Changing a minibinder against the TipAS antibiotic-recognition domain

The target, a Streptococcus TipAS antibiotic-recognition domain protein: MKKKEKKEKKMRKSEEKKRQKELSYSWESSLIKESNKKWNSYSNTKQKAILEECENIFLEIANFQQVGIKTPEIKELLVRWHKFIQNFYEPSLEVLRGLGHTYADDERFRVKFEEIDPDLPDFLKSAIDYYVDELEDIWLQEQYDILENKSEL

The starting binder, a 93-residue minibinder: MSIIEEIMKGFEKLFKFSAKMVDEAFKRLMKIVEKLAEFAKEKGLDVTELIKEEGKKLLREAFKAAGLSEKEEEKLIEKYLKEVEKKIKKIMQ

Here is the predicted structure of the unmutated complex.
């Protein structure tokens, strides 16, 4: 009985290590390590200021919801939000879009944003989608211009 | 628990993206590649290699954002580049 229990406990520890390695492979990356290193390199004062800016951004977005997602006011707030993310790493446009979807579709985030304003999660998703769409359109226009210049050669 | 602490816990999740987020990013990337290829076809341009290079850059950004390792990114980029090439060829015909 004790010999069998010890063998089973050793087998469970081996499987746990394998799962931890697989999880490290699936979503743990050098990006996460670099983000944590960057954040931890900041002074406590700077960290606090960045977190206060983050809170202020979401409060201001909630207060300006009625001006609409296609307005300079919301765009400027989303530029500040985008810069806040850059304290951790440089996000691609698809990461920014994914964050907006997470705010509305992940219950932990949704609940926290609903505490600020009940419409905020869905507004953030729509506003961030529009913000990213505008950046994509700018990027696409740049590619169109490049393609046209090459056709002249 | 303060709202700041909840936001900080949530940011760990913000930097972790599931496999479904990678698939979603790829679908949106393919729409961008489609728009570029249709523009090139409309103008009578043969820019297949340029579009493939830009598609590679976009794929790298999407997979890096999904938190994949550099080696995993390279494997997935090669796989999805074959799909990008198929999409471009179909549009340019």
């Amino acid at each position: 009985m004790k010999k069998k229990e010890k063998k089973e406990k050793k087998m469970r520890k081996s499987e746990e290590k394998k799962r931890q390695k697989e999880l490290s492979y699936s979503w743990e990356s050098s990006l996460i390590k670099e983000s944590n290193k960057k954040w931890n390199s900041y002074s406590n004062t700077k960290q606090k200021a960045i977190l206060e800016e983050c809170e202020n951004i979401f409060l201001e977005i909630a207060n300006f919801q009625q001006v609409g997602i296609k307005t300079p006011e919301i765009k400027e707030l989303l530029v500040r939000w985008h810069k806040f993310i850059q304290n951790f790493y440089e996000p691609s446009l698809e990461v920014l879009r994914g964050l907006g979807h997470t705010y509305a579709d992940d219950e932990r985030f949704r609940v926290k944003f609903e505490e600020i304003d009940p419409d905020l999660p869905d507004f953030l998703k729509s506003a961030i989608d529009y913000y990213v769409d505008e950046l994509e359109d700018i990027w696409l226009q740049e590619q169109y211009d490049i393609l046209e210049n090459k056709s002249e050669l | 628990m303060s709202i700041i602490e909840e936001i900080m816990k949530g940011f760990e999740k913000l930097f972790k993206f599931s496999a479904k987020m990678v698939d979603e990013a790829f679908k949106r990337l393919m729409k961008i590649v489609e728009k570029l290829a249709e523009f090139a076809k409309e103008k009578g341009l043969d820019v297949t290699e340029l579009i493939k290079e830009e598609g590679k850059k976009l794929l790298r950004e999407a997979f890096k954002a999904a938190g994949l390792s550099e080696k995993e990114e390279e494997k997935l980029i090669e796989k999805y580049l074959k799909e990008v090439e198929k999409k471009i060829k179909k549009i340019m015909q």

The site is largely helical. On the target it includes an aromatic-rich surface around F58, F84, F88 and F109, a mixed polar stretch from E94 to T102, and a helix bearing W139 and L147. All structures and binding outcomes here are computed, and none is measured. Every change is to the binder, and each candidate is built on the best design so far, called the reference.

The first candidate is I4A+A19E, in helices 1 and 2. The starting binder has no reliable pose, so the old contacts are unknown. Benchmarked against the start, it ranks higher for predicted binding and becomes the reference. A4 nestles against target L51, C54 and E55, while E19 finds no lasting partner. A small side chain may let helix 1 sit closer, though neither change is tested alone.

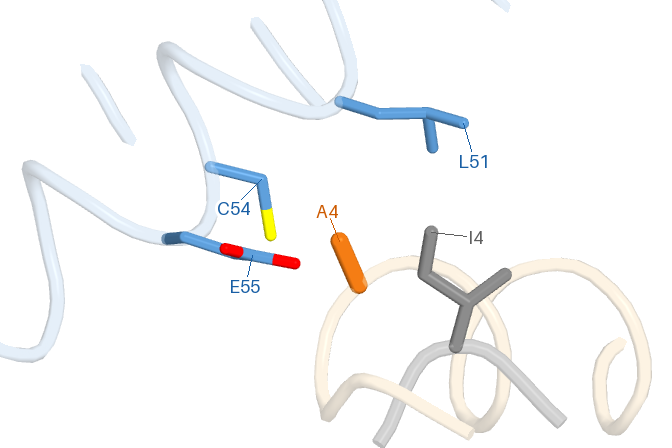
I4A beside target L51, C54 and E55, with the old binder laid onto the new pose, the old side chain gray, the new one orange and target residues blue. Each close-up shows one of several predicted models, with close polar atoms joined by dashes; some don't hold up in repeat predictions, and the text doesn't count them.

Next is I7F in helix 1, where the isoleucine rests against target F58, F84, Y103 and F109. What this does to predicted binding is essentially nothing, so I7 stays. The ring reaches target I85, F88 and L99 but leaves F58, and binder E6 loses its salt bridge to target R108. Gains and losses plausibly cancel.

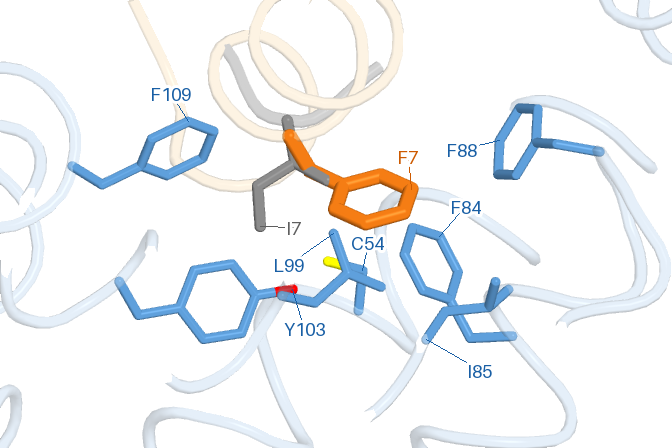
I7F among target F84, I85, F88, L99, Y103 and F109.

M21Q replaces a helix 2 methionine that only grazes target G98. Given this change, the model expects improved binding, and Q21 is carried forward. Its amide hydrogen-bonds to the backbone of G98, and binder F17 gains contact with target E94 and V95. Glycine leaves its backbone accessible, which probably suits a polar side chain better than methionine.

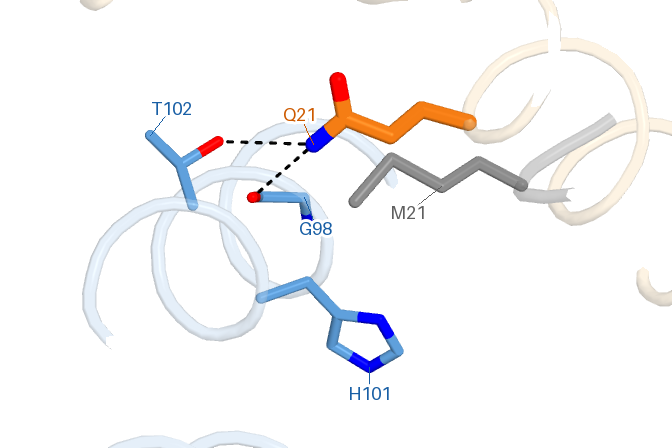
M21Q near target G98, H101 and T102.

In E24A+L76R+E83M, E24 of helix 2 brushes target H101, while the other two, in helix 4, have no consistent contact. With these in place, the binder is predicted to match the reference, and they are set aside. None of the new side chains engages the target, which may explain the indifference.

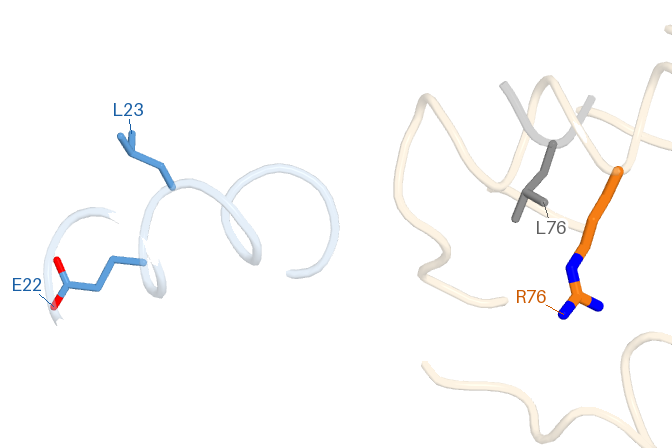
L76R near target E22 and L23.

Y80E changes a helix 4 tyrosine with no stable hold on the target. Placed in the reference, it shifts predicted binding favorably and is kept. E80 has no stable partner either. Elsewhere, binder L36, L45 and L50 gain target L147, E148 and K150 respectively, while binder F39 and E61 lose contacts. The effect may be indirect, as local contacts do not explain it.

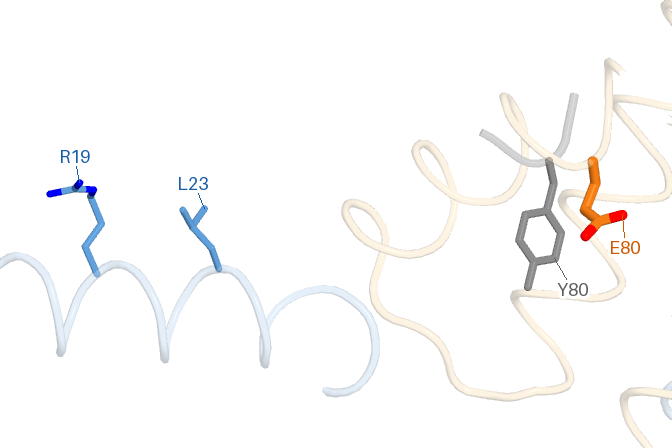
Y80E near target R19 and L23.

S2T alters a serine just before helix 1 that hydrogen-bonds to target E55. Benchmarked against the reference, it ranks about equally for predicted binding and is not kept. Threonine preserves the bond and adds some packing against E55, apparently too little to matter.

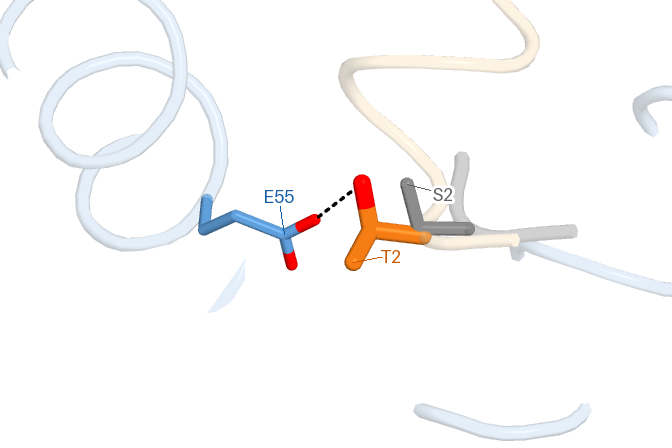
S2T beside target E55.

F11R puts a charge in helix 1 where phenylalanine lies against target I85, F88 and Y89. Its effect on predicted binding is essentially nil, and F11 stays. Arginine gives up that packing but hydrogen-bonds to target N36, while binder E12 meets target I32. The new contacts seem to compensate for the old.

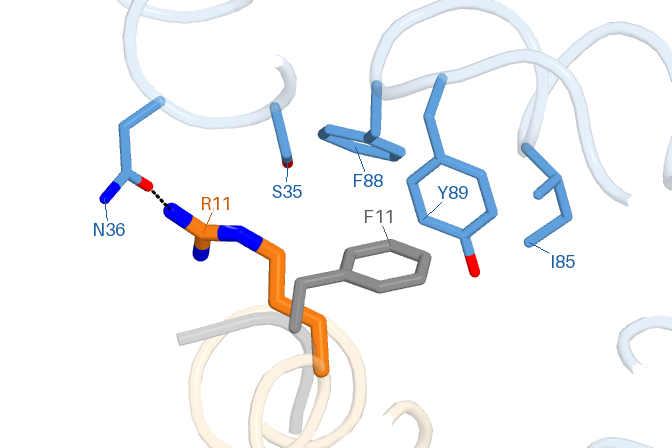
F11R among target S35, N36, I85, F88 and Y89.

A62V enlarges a helix 3 residue that has no regular contact with the target. The model expects unaltered binding, so the reference stands. Valine makes no contact either, and gains elsewhere, such as binder L14 against target T102, bring no evident benefit.

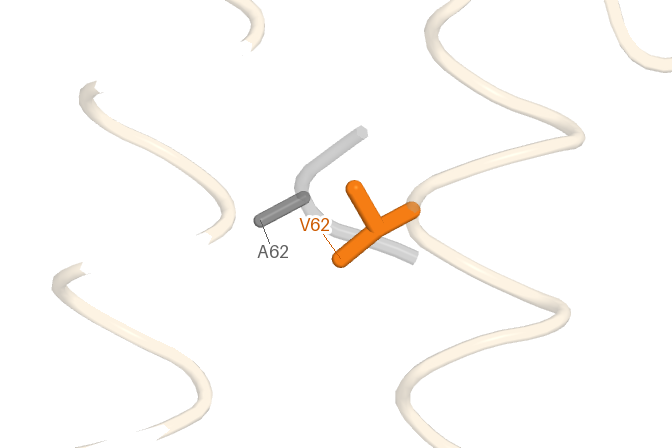
A62V, with no target residue close enough to draw.

A25V makes the same substitution in helix 2, where alanine sits against target E94. With it in place, the binder is predicted to underperform the reference, and A25 stays. Valine still touches E94, and binder R28 gains salt bridges to target D133 and E136. However, binder M8, Q21 and L36 lose their links to target L51, T102 and L147 respectively. The branched side chain may be too bulky here, nudging distant parts of the interface out of place.

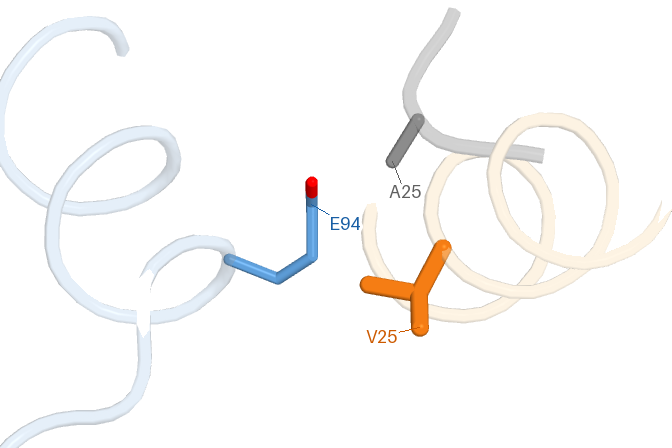
A25V beside target E94.

F11L returns to the phenylalanine resting on target I85, F88 and Y89. Placed in the reference, it leaves predicted binding about where it was and is dropped. Leucine keeps those contacts and adds target L99, although binder Q21 loses its hydrogen bond to target T102. An aromatic ring seems dispensable here.

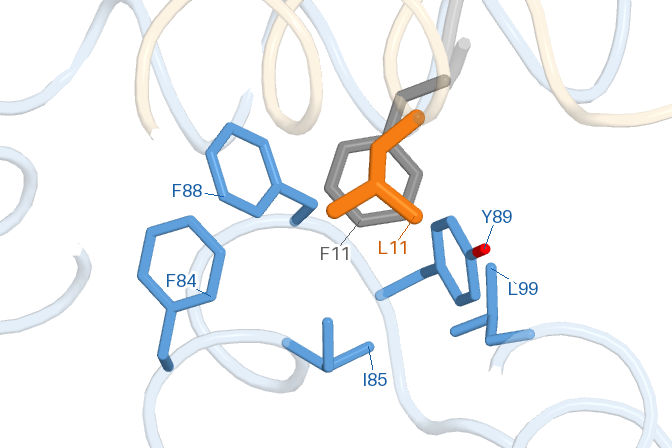
F11L among target F84, I85, F88, Y89 and L99.

F11Y+Q21M+R28N changes that phenylalanine along with two helix 2 residues. Q21 hydrogen-bonds to target G98 and T102, while R28 forms a salt bridge with target E94 and lies against the like-charged R97. Benchmarked against the reference, this candidate ranks far lower for predicted binding and is discarded. The pose shifts. Y11 keeps the old ring's partners, but M21 merely skims target V95, and N28 has a hydrogen bond to E94 in place of the salt bridge. Undoing M21Q probably contributes, though the combination prevents assigning blame.

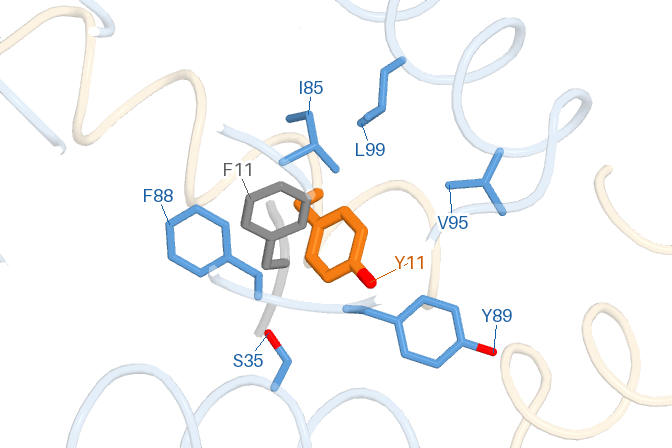
F11Y among target S35, I85, F88, Y89, V95 and L99.

In F17L+I32L+A62V, the loop residue F17 touches target V95 and G98, I32 in helix 2 touches target E136 and W139, and A62 has no partner. The predicted effect is to improve binding, and all three changes enter the reference. L17 only brushes target E94, V95 and G98, L32 adds target L140, and V62 remains unengaged. Since A62V alone was neutral, the leucines are likelier contributors, perhaps by easing the fit of helix 2, but neither is isolated.

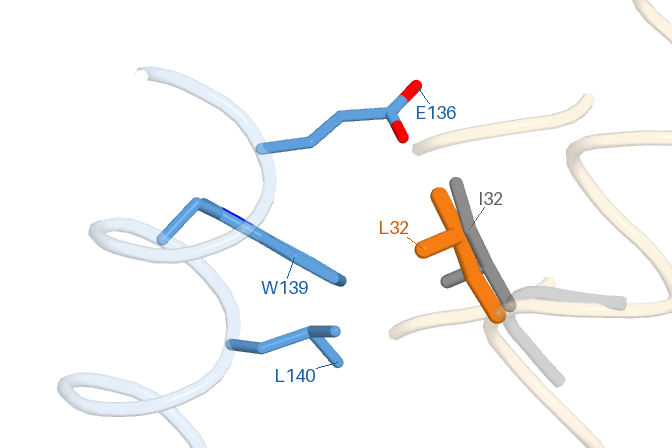
I32L beside target E136, W139 and L140.

I3V+F11R+K13E lies entirely in helix 1. I3 contacts target F58, K112 and F113, F11 now contacts target S35 and F88, and K13 forms a salt bridge with target D106. Given these changes, the model expects improved binding, and all are carried forward. V3 trades F58 for target I116, R11 hydrogen-bonds to target N36 while still touching F88, and E13 pairs with target R108. The charge reversal may suit a surface bearing R108 and K112. F11R was neutral in an earlier reference, but the credit here cannot be divided.

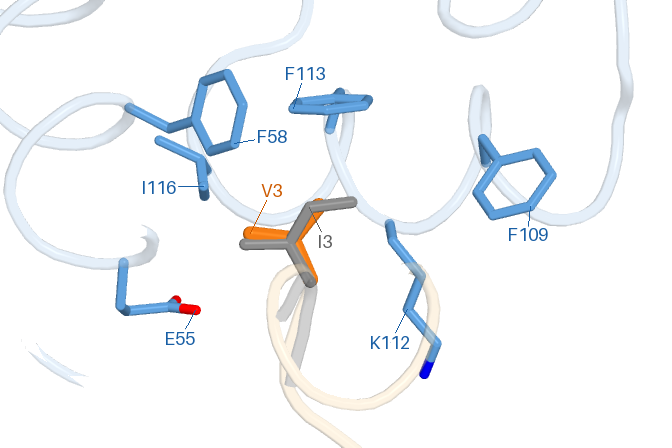
I3V among target E55, F58, F109, K112, F113 and I116.

S2T comes up again, with the serine now only grazing target E55. With threonine in place, the binder is predicted to match the reference, so S2 stays. T2 and binder A4 both settle against E55, while binder L68 loses target L23, an apparently even exchange.

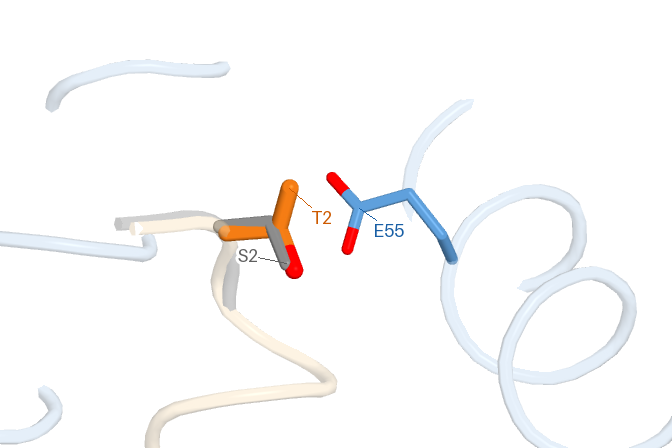
S2T next to target E55.

S2T+I7M pairs that change with one at the isoleucine lying against target F58, F84, Y103 and F109. Placed in the reference, the pair leaves predicted binding essentially unmoved and is not adopted. T2 again leans on target E55, and methionine keeps the same partners as isoleucine. This pocket seems to accept several hydrophobic shapes.

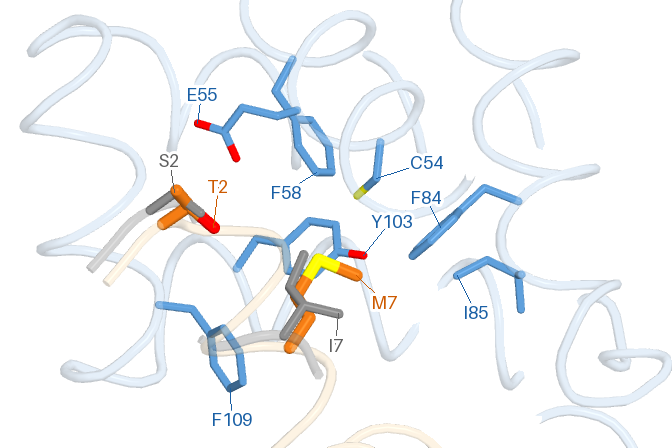
I7M and S2T near target E55, F58, F84, Y103 and F109.

In R28N+E80L+E83K, R28 lies against target R97 despite their shared charge, E80 lightly touches target R19, and E83 has no partner. Benchmarked against the reference, the candidate ranks far lower for predicted binding and is rejected. N28 hydrogen-bonds to target E94 and E136, while L80 and K83 make no lasting contact. Binder L32, L36 and L45 lose target E136, L147 and E148 respectively, despite some new packing nearby. R28N features in both large drops, which makes it a suspect, but each of those candidates also replaces a residue from an earlier gain, here E80.

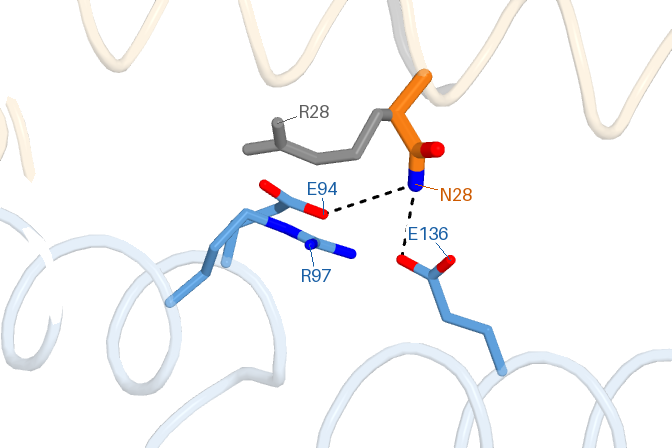
R28N among target E94, R97 and E136.

E54L changes a helix 3 glutamate lying across target W139 and Q143. It does essentially nothing to predicted binding, and E54 stays. Leucine keeps only Q143, and binder L36 loses target L147. Greater hydrophobicity does not by itself seem to improve the fit.

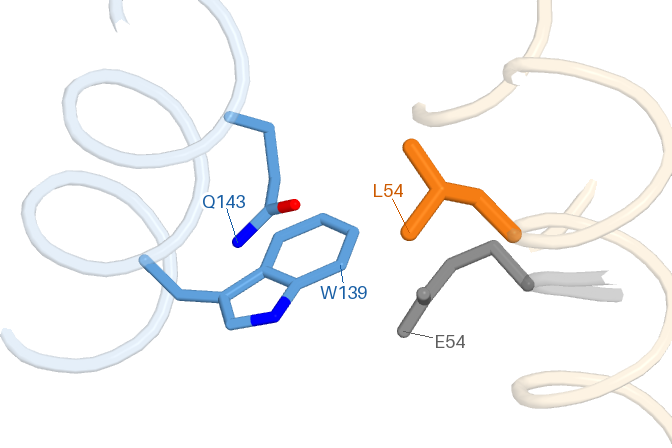
E54L beside target W139 and Q143.

In G10N+L50E+K64A, G10 of helix 1 just reaches target F109. In helix 3, L50 contacts target L147 and K150, and K64 has no partner. The model expects unaltered binding, so the reference stands. N10 hydrogen-bonds to target R108 and rests on F109, E50 keeps only K150, and A64 is unengaged. A gain at one site may offset a loss at the other.

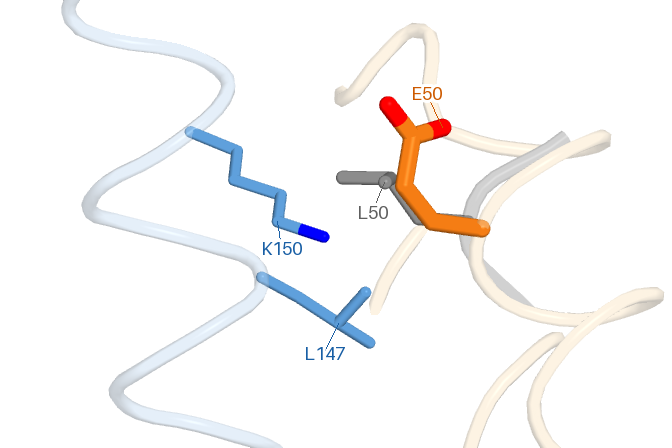
L50E beside target L147 and K150.

The best design overall is the reference established by I3V+F11R+K13E, which also carries I4A+A19E, M21Q, Y80E and F17L+I32L+A62V. Its predicted binding is far better than that of the start, and its interface is modelled with confidence.

The final sequence: MSVAEEIMKGREELFKLSEKQVDEAFKRLMKLVEKLAEFAKEKGLDVTELIKEEGKKLLREVFKAAGLSEKEEEKLIEKELKEVEKKIKKIMQ

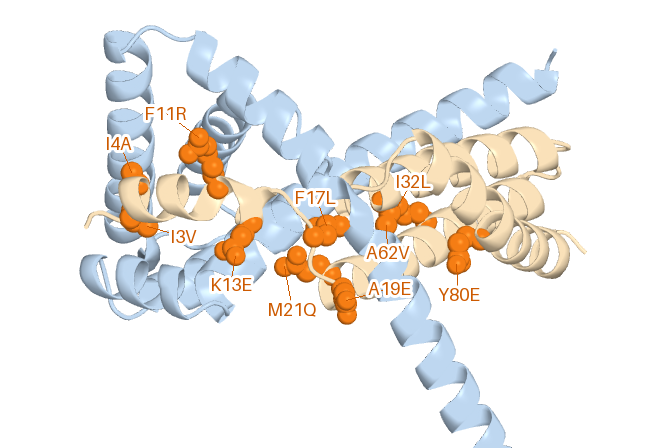
The final complex, with the target pale blue, the binder pale orange and side chains that differ from the start as orange spheres.

The predictions favor a binder that lays a mostly hydrophobic helix along the target's aromatic surface. Binder V3, I7, M8, L14 and F15 supply that packing, with isoleucine, phenylalanine and methionine about equal at position 7, and a small A4 fits against target C54. Position 11 tolerates phenylalanine, leucine or arginine, the last reaching target N36, while an acidic residue at 13 can pair with target R108.

In helix 2, the predictions favor glutamine at 21 for the backbone of target G98 and alanine at 25 against target E94. Farther along, binder L32, L36, F39, L45, V47, L50 and I51 provide hydrophobic cover from target W139 to S151. Glutamate is favored over tyrosine at binder position 80, although its role is unexplained.

They argue against valine at 25, methionine at 21 and, less certainly, replacing R28 with asparagine or E80 with leucine. An added contact, such as threonine makes at position 2, often brings no predicted gain, so each change is best judged by what happens across the whole interface.